User: Which surface of the Cro/Cl family transcriptional regulator from Enterobacterales does this 76-residue minibinder cover?

Target: MQKVPLSDYVLANGQSKTAAELGMYQSAISKAIKHGRKVNVLIHDNGEIEAEEIRPFPSSSKRSDSRKDTDVLIQQ

Starting binder: GPPRRYRRNVIITYRANGRRRRAPGIAIIEGNRATFTYRRRRVRHIEIRTFSSEADALRYVRRGVIDVDDDWEFKQ

A model of the two together, with the target as the first chain:
């Protein structure tokens, strides 16, 4: 089983094929790459693929950086 | 030594295509860090959250429902 970044998989296989294999719209694939989402494609020995996204919380984006309290307050 | 590892079945609520959705998921708690995993289509989503303490993480997960900030668009 191989694990490659989504952007690398798309470069090699195209957005249309990748989207179809994952059950997603092409626009979702395009947006994930554009926004730098941390997505890996898992390529099984039989050629089937799946994907995984690992998201730290708070996100690495700037949306949560203005909080003054702990992450616990963000969860409430 | 390593923190104790807790595993709980949970319900994950998220947004997809502008609608609130629910999926079965797994919460893994190790110290003050919780990992929430659920699957939609061929994509596994993994969100990592840090709490103020192990007790806070366990209290949050005890509710059985975890809200994640996920905005993926999926093919119908």
């Amino acid at each position: 089983m191989q694990k490659v970044p989504l952007s690398d998989y798309v470069l090699a296989n195209g957005q249309s094929k990748t989207a179809a294999e994952l059950g997603m719209y092409q626009s979702a694939i395009s947006k994930a790459i554009k926004h730098g989402r941390k997505v890996n494609v898992l390529i099984h020995d039989n050629g089937e693929i799946e994907a995984e996204e690992i998201r730290p919380f708070p996100s690495s984006s700037k949306r949560s950086d203005s909080r003054k309290d702990t992450d616990v307050l963000i969860q409430q | 030594g390593p923190p104790r590892r807790y595993r709980r079945n949970v319900i994950i609520t998220y947004r997809a295509n502008g609608r609130r959705r629910r999926a079965p998921g797994i919460a893994i708690i190790e110290g003050n860090r919780a990992t929430f995993t659920y699957r939609r289509r061929r994509v596994r989503h993994i969100e990592i959250r840090t709490f103020s303490s192990e007790a806070d993480a366990l209290r949050y997960v005890r509710r059985g429902v975890i809200d994640v900030d996920d905005d993926w668009e999926f093919k119908q």

Advisor: The site runs along the target's strand from I49 to P56 and into the loop holding F57, P58 and S59. It also takes in a neighboring patch that includes E21 to Y25, A28, A32, R37 and V39. The starting binder has no reliably predicted position on the target. All structures and outcomes here are computed, and none is confirmed by experiment.

User: What does T50D do in the binder's fourth strand?

Advisor: It leaves the ranking about level, so the starting design stays. The new aspartate finds no consistent partner on the target.

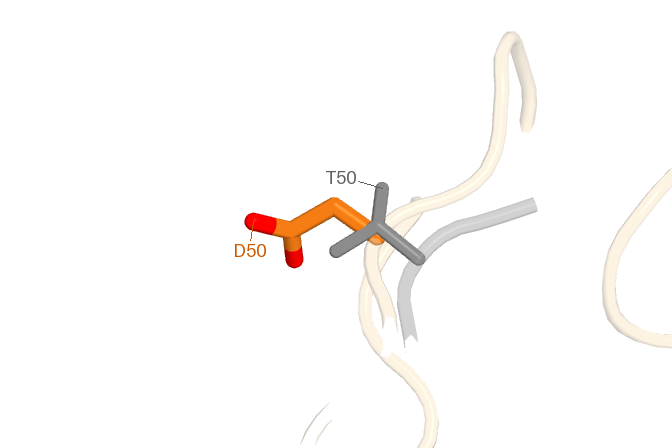
T50D is shown with the old side chain gray and the new one orange; target residues, blue in close-ups, are too distant to appear. Throughout, dashed lines are the polar contacts of just the one model drawn; the discussion ignores those that don't recur across predictions.

User: And D56V, in the binder's helix?

Advisor: Predicted affinity is essentially unchanged, and the swap is dropped. A hydrophobic side chain replaces an acid, but the binder's placement remains uncertain.

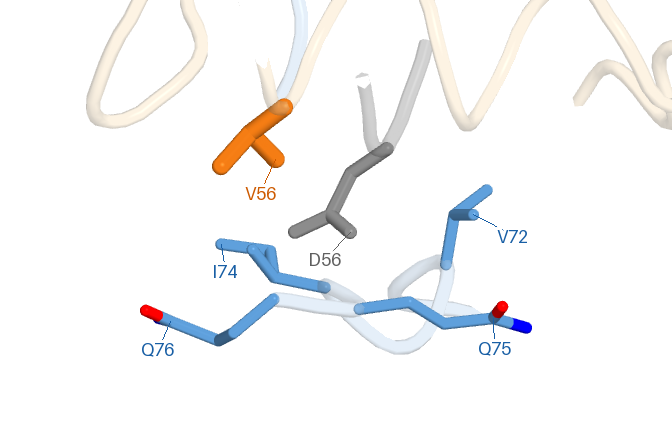
Binder swap D56V is shown with target V72, I74, Q75 and Q76.

User: What about reversing a charge in the fourth strand with R44E?

Advisor: This variant ranks lower than the start and is set aside. Neither design docks in a dependable way, so contacts cannot explain the drop.

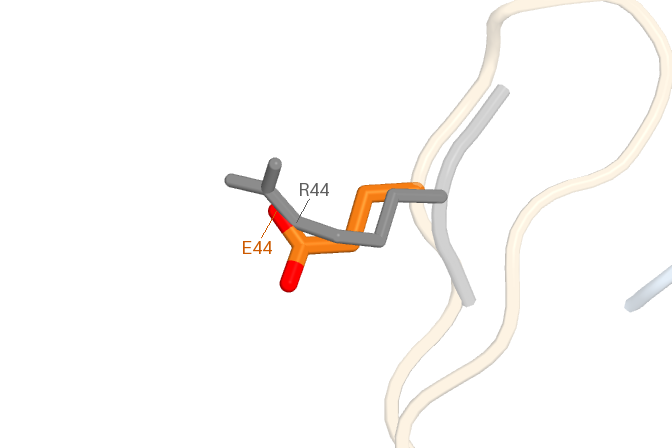
R44E is shown with the old binder laid onto the new pose and no target residue nearby.

User: How does V43K fare, one position earlier?

Advisor: It is predicted to diminish binding, so valine stays. Lysine generally favors strands less than valine does, but without a trustworthy pose that is only a possible reason.

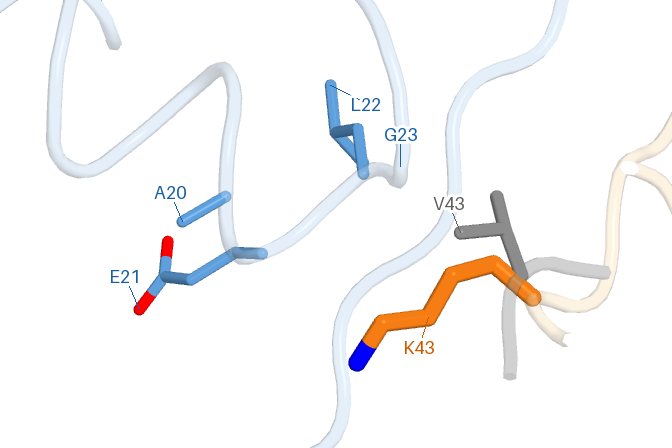
V43K is shown near target A20 to G23, with the old binder laid onto the new pose.

User: What if R44E is paired with a loop swap, as R44E/F74N?

Advisor: The pair is expected to be a weaker binder than the start and is not kept. The pose is still unresolved. Since R44E also ranks lower alone, the part played by F74N is unclear.

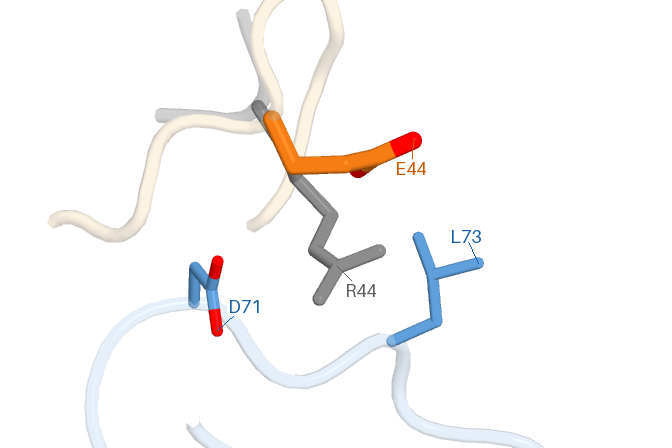
R44E from the paired variant is shown near target D71 and L73, with the old binder overlaid on the new pose.

User: What happens with R42H, in the loop before the fourth strand?

Advisor: It ranks about the same, and the start remains the best design so far. The histidine rests against target L22 and E50, and its backbone hydrogen-bonds to that of target A51. These contacts bring no evident advantage.

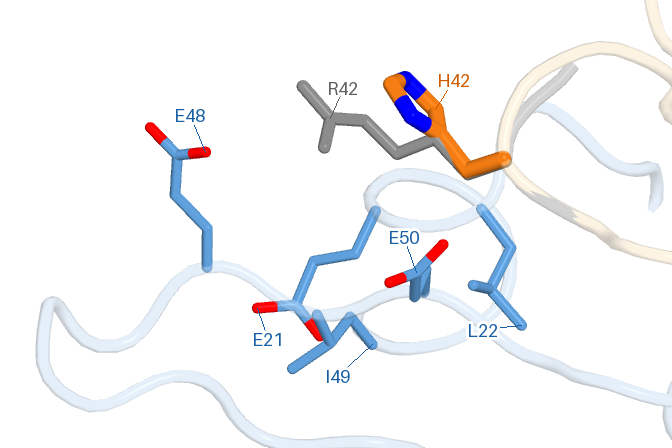
R42H is shown with target E21, L22, E48, I49 and E50.

User: And S52R, in the loop after that strand?

Advisor: Predicted binding holds steady, so serine stays. The arginine adds length and charge but makes no lasting contact with the target.

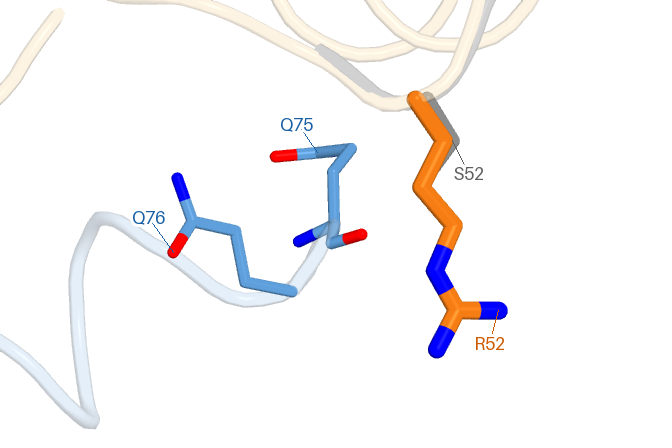
S52R is shown near target Q75 and Q76, with the old binder superimposed on the new pose.

User: Does T50K behave differently from T50D?

Advisor: No, it also ranks alongside the start and is left behind. Its placement is uncertain, and neither charge at this position shows a benefit.

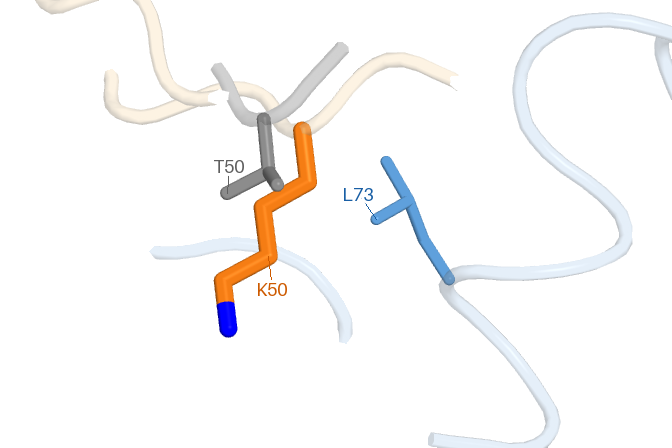
T50K is shown with target L73.

User: What does E47Y do in the fourth strand?

Advisor: It is predicted to boost binding greatly and becomes the best design so far. Where the glutamate design has no settled pose, the tyrosine lies against target R55 and F57. An aromatic ring can pack against both an arginine's flat end and a phenylalanine, which plausibly anchors the strand.

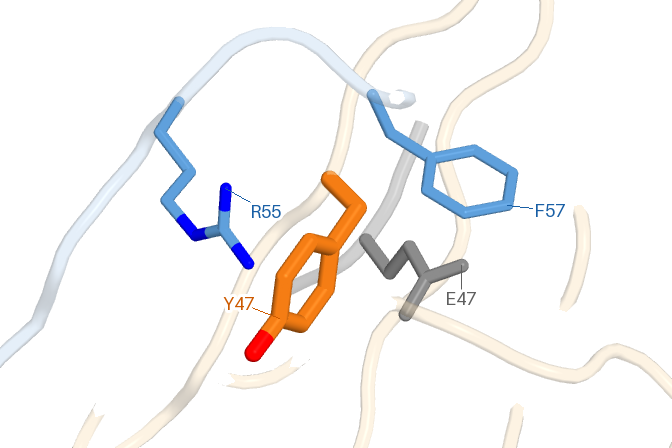
E47Y is shown with target R55 and F57.

User: With Y47 in place, what about Y60L in the helix?

Advisor: The ranking hardly moves, and Y60 is retained. The tyrosine only grazes target F57, while leucine has no regular contact, so there seems to be little to lose here.

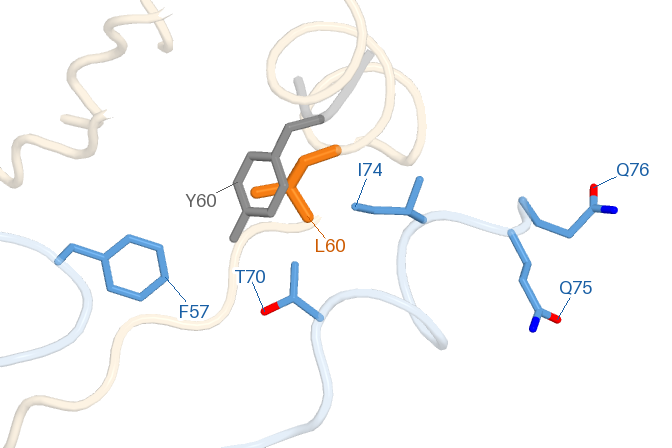
Y60L is shown with target F57, T70, I74, Q75 and Q76.

User: How does R49K/D70R fare, changing the fourth strand and a later loop?

Advisor: It is predicted to destabilize the complex severely, and both swaps are discarded. Binder R49 lies against target F57 and P58, whereas lysine keeps only F57. Binder position 70 just brushes target R37 and R55 before and after, but now brings positive charge near those arginines. Lost packing, repulsion or both could outweigh a new contact between binder I46 and target E52.

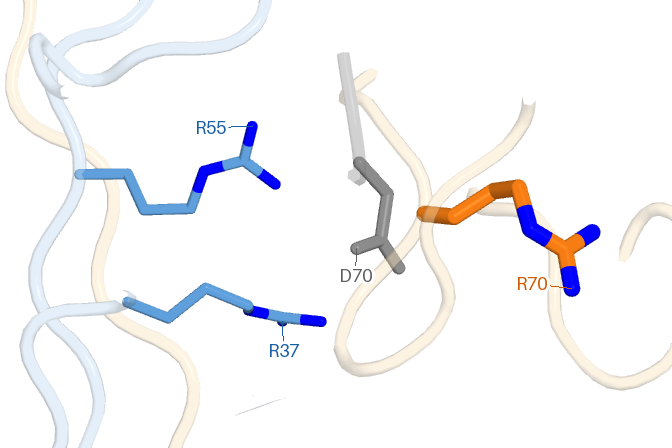
D70R from the paired variant is shown with target R37 and R55.

User: And R42K/H45L?

Advisor: This variant ranks higher, and both swaps carry forward. In the loop, K42 keeps the arginine's backbone hydrogen bonds with target L22 and A51 and its packing against L22 and E50. It gives up a salt bridge to target E48 and a hydrogen bond to the backbone of I49. On the binder's strand, position 45 only skims target E53 either way. The contacts do not explain the gain, and neither swap can be credited alone.

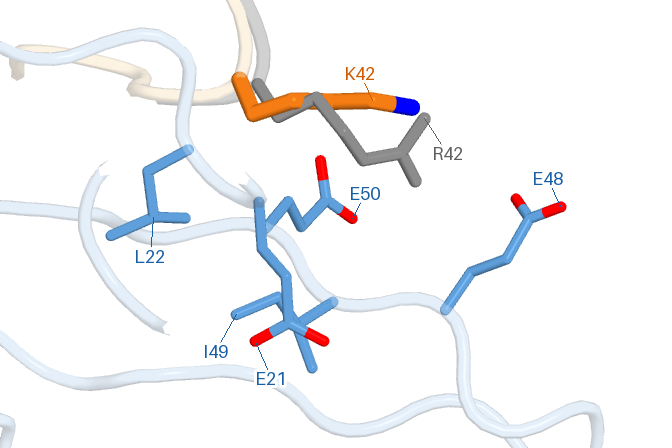
R42K from the paired variant is shown with target E21, L22, E48, I49 and E50.

User: What does D70H do to that design?

Advisor: Predicted affinity is lower, so aspartate stays. In the best design so far, binder D70 forms salt bridges with target R37 and R55, despite sitting near the like-charged E53. Histidine offers only a hydrogen bond to R55. Elsewhere, binder W72 gains contact with target E53, binder R41 leaves target G23, and binder K42 loses its backbone bond to target L22. The target's arginines appear to prefer an acid nearby, which also fits the variant containing D70R.

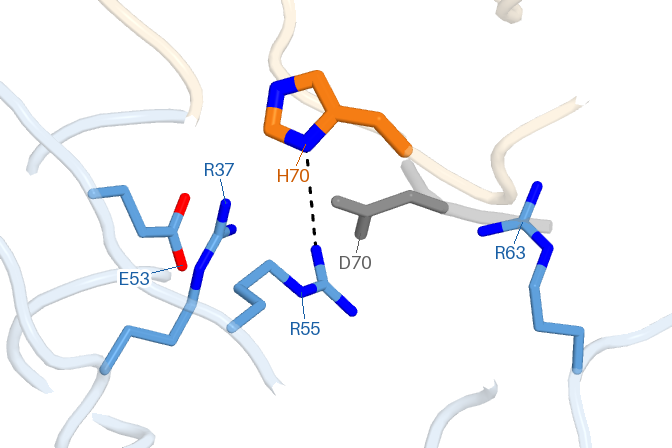
D70H is shown with target R37, E53, R55 and R63.

User: What about R49Y?

Advisor: It is expected to make a stronger binder and is adopted. The tyrosine keeps the contact with target F57 and meets K62 in place of P58. The pose shifts, letting binder Y47 hydrogen-bond to target R55 and reach P58. Binder K42 now bonds to the backbone of target E21 instead of L22, while binder R41 and V43 lose contact with target G23 and M24, respectively. Another ring beside F57 may suit this surface better than a flexible cation, though the rearrangement could contribute too.

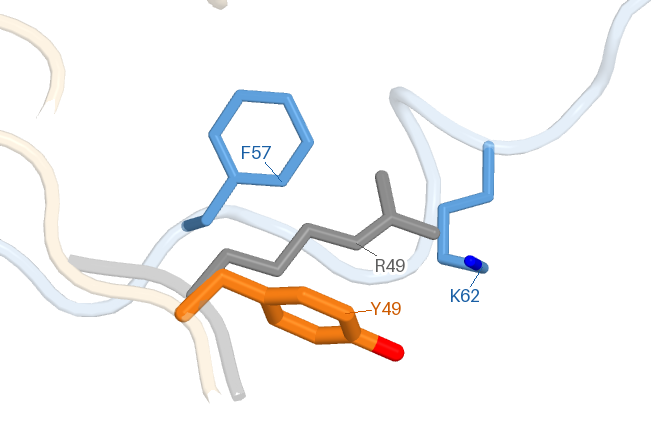
R49Y is shown with target F57 and K62, with the old binder laid onto the new pose.

User: Does A55L in the helix change anything?

Advisor: Predicted affinity stays much the same, and the swap is not taken up. Neither alanine nor the larger leucine engages the target consistently.

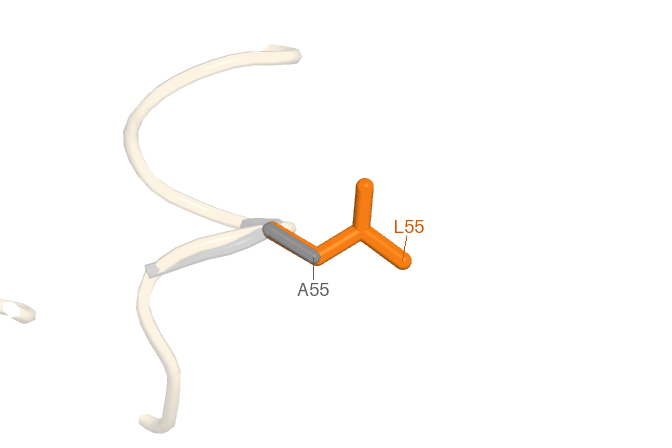
A55L is shown with the old binder overlaid on the new pose and no target residue in range.

User: What happens with Y47T?

Advisor: It ranks far lower, so tyrosine remains. Binder Y47 hydrogen-bonds to target R55 and lies across R55, F57 and P58, but threonine retains only the packing against R55. As the pose moves, binder F36 leaves target F57, binder R39 loses its salt bridge to target E50, and binder K42 loses its bond to target E21. New contacts from binder V43 to target L22 and from binder R44 to target E50, including a salt bridge, do not compensate. Threonine suits strands, so the likelier problem is the missing ring, which the original glutamate also lacks.

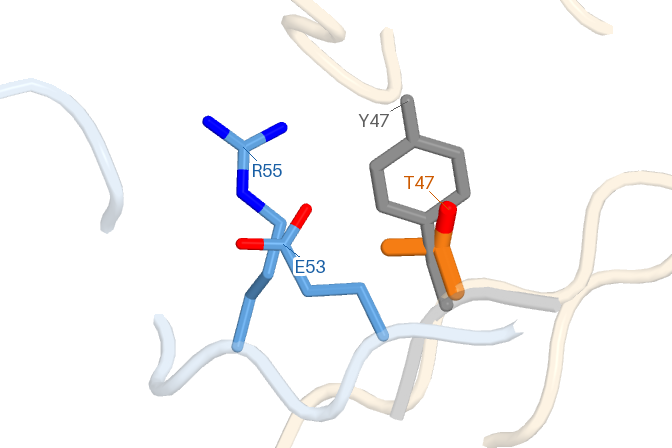
Y47T is shown with target E53 and R55, with the old binder superimposed on the new pose.

User: And I48E, between the two tyrosines?

Advisor: It is predicted to stabilize the complex and is kept. Isoleucine makes only glancing contact with target I54, R55 and F57. In a shifted pose, glutamate sits against I54 and forms backbone hydrogen bonds with R55 and F57. Binder V68 also reaches target F57, although binder Y47 loses its hydrogen bond to R55 and binder Y49 leaves target K62. Because the new bonds join backbones, the gain may reflect better strand pairing more than the added charge.

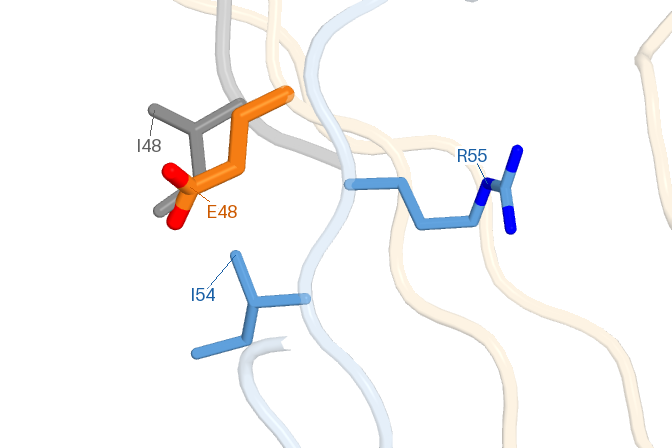
I48E is shown with target I54 and R55.

User: Which design is best overall?

Advisor: The one carrying R42K/H45L/E47Y/I48E/R49Y, which ranks far higher than the start and has a confidently predicted interface.

Its sequence: GPPRRYRRNVIITYRANGRRRRAPGIAIIEGNRATFTYRRRKVRLIYEYTFSSEADALRYVRRGVIDVDDDWEFKQ

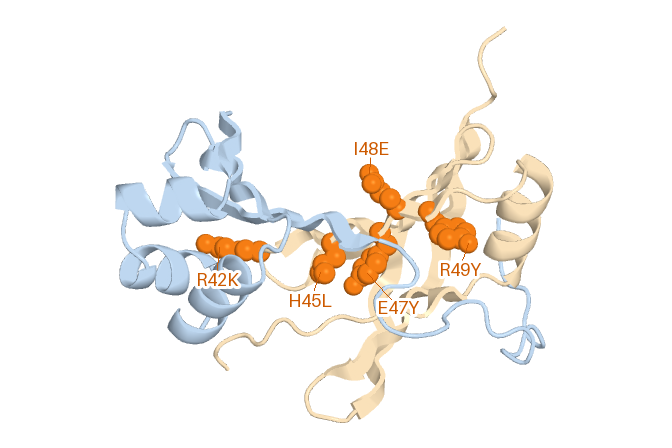
The whole complex is shown with the target pale blue, the binder pale orange and the side chains of R42K/H45L/E47Y/I48E/R49Y as orange spheres.

User: What does this target want from a binder?

Advisor: The predictions favor a strand that pairs with the target's own, with binder K42, R44, I46 and E48 making backbone hydrogen bonds along target A51, E53, R55 and F57. They also favor aromatic side chains at binder positions 47 and 49, most clearly a tyrosine at 47 against target R55 and F57. Binder F36, Y60, I66 and V68 complete a largely hydrophobic cluster around F57.

Complementary charges flank the strand. Binder R39 and R44 pair with target E50 and E52, and an acidic binder loop faces target R37 and R55, through D71 in the final model. Binder W72 covers the target patch of M24, A28, A32, R37 and V39, with binder F74 against M24 and binder K75 along G23 to Y25. Most of these roles rest on the modelled structure alone.

The predictions argue against shrinking Y47, replacing the acid at 70, or putting lysine at 43 or glutamate at 44, while the swaps tried at 50, 52, 55, 56 and 60 make little difference.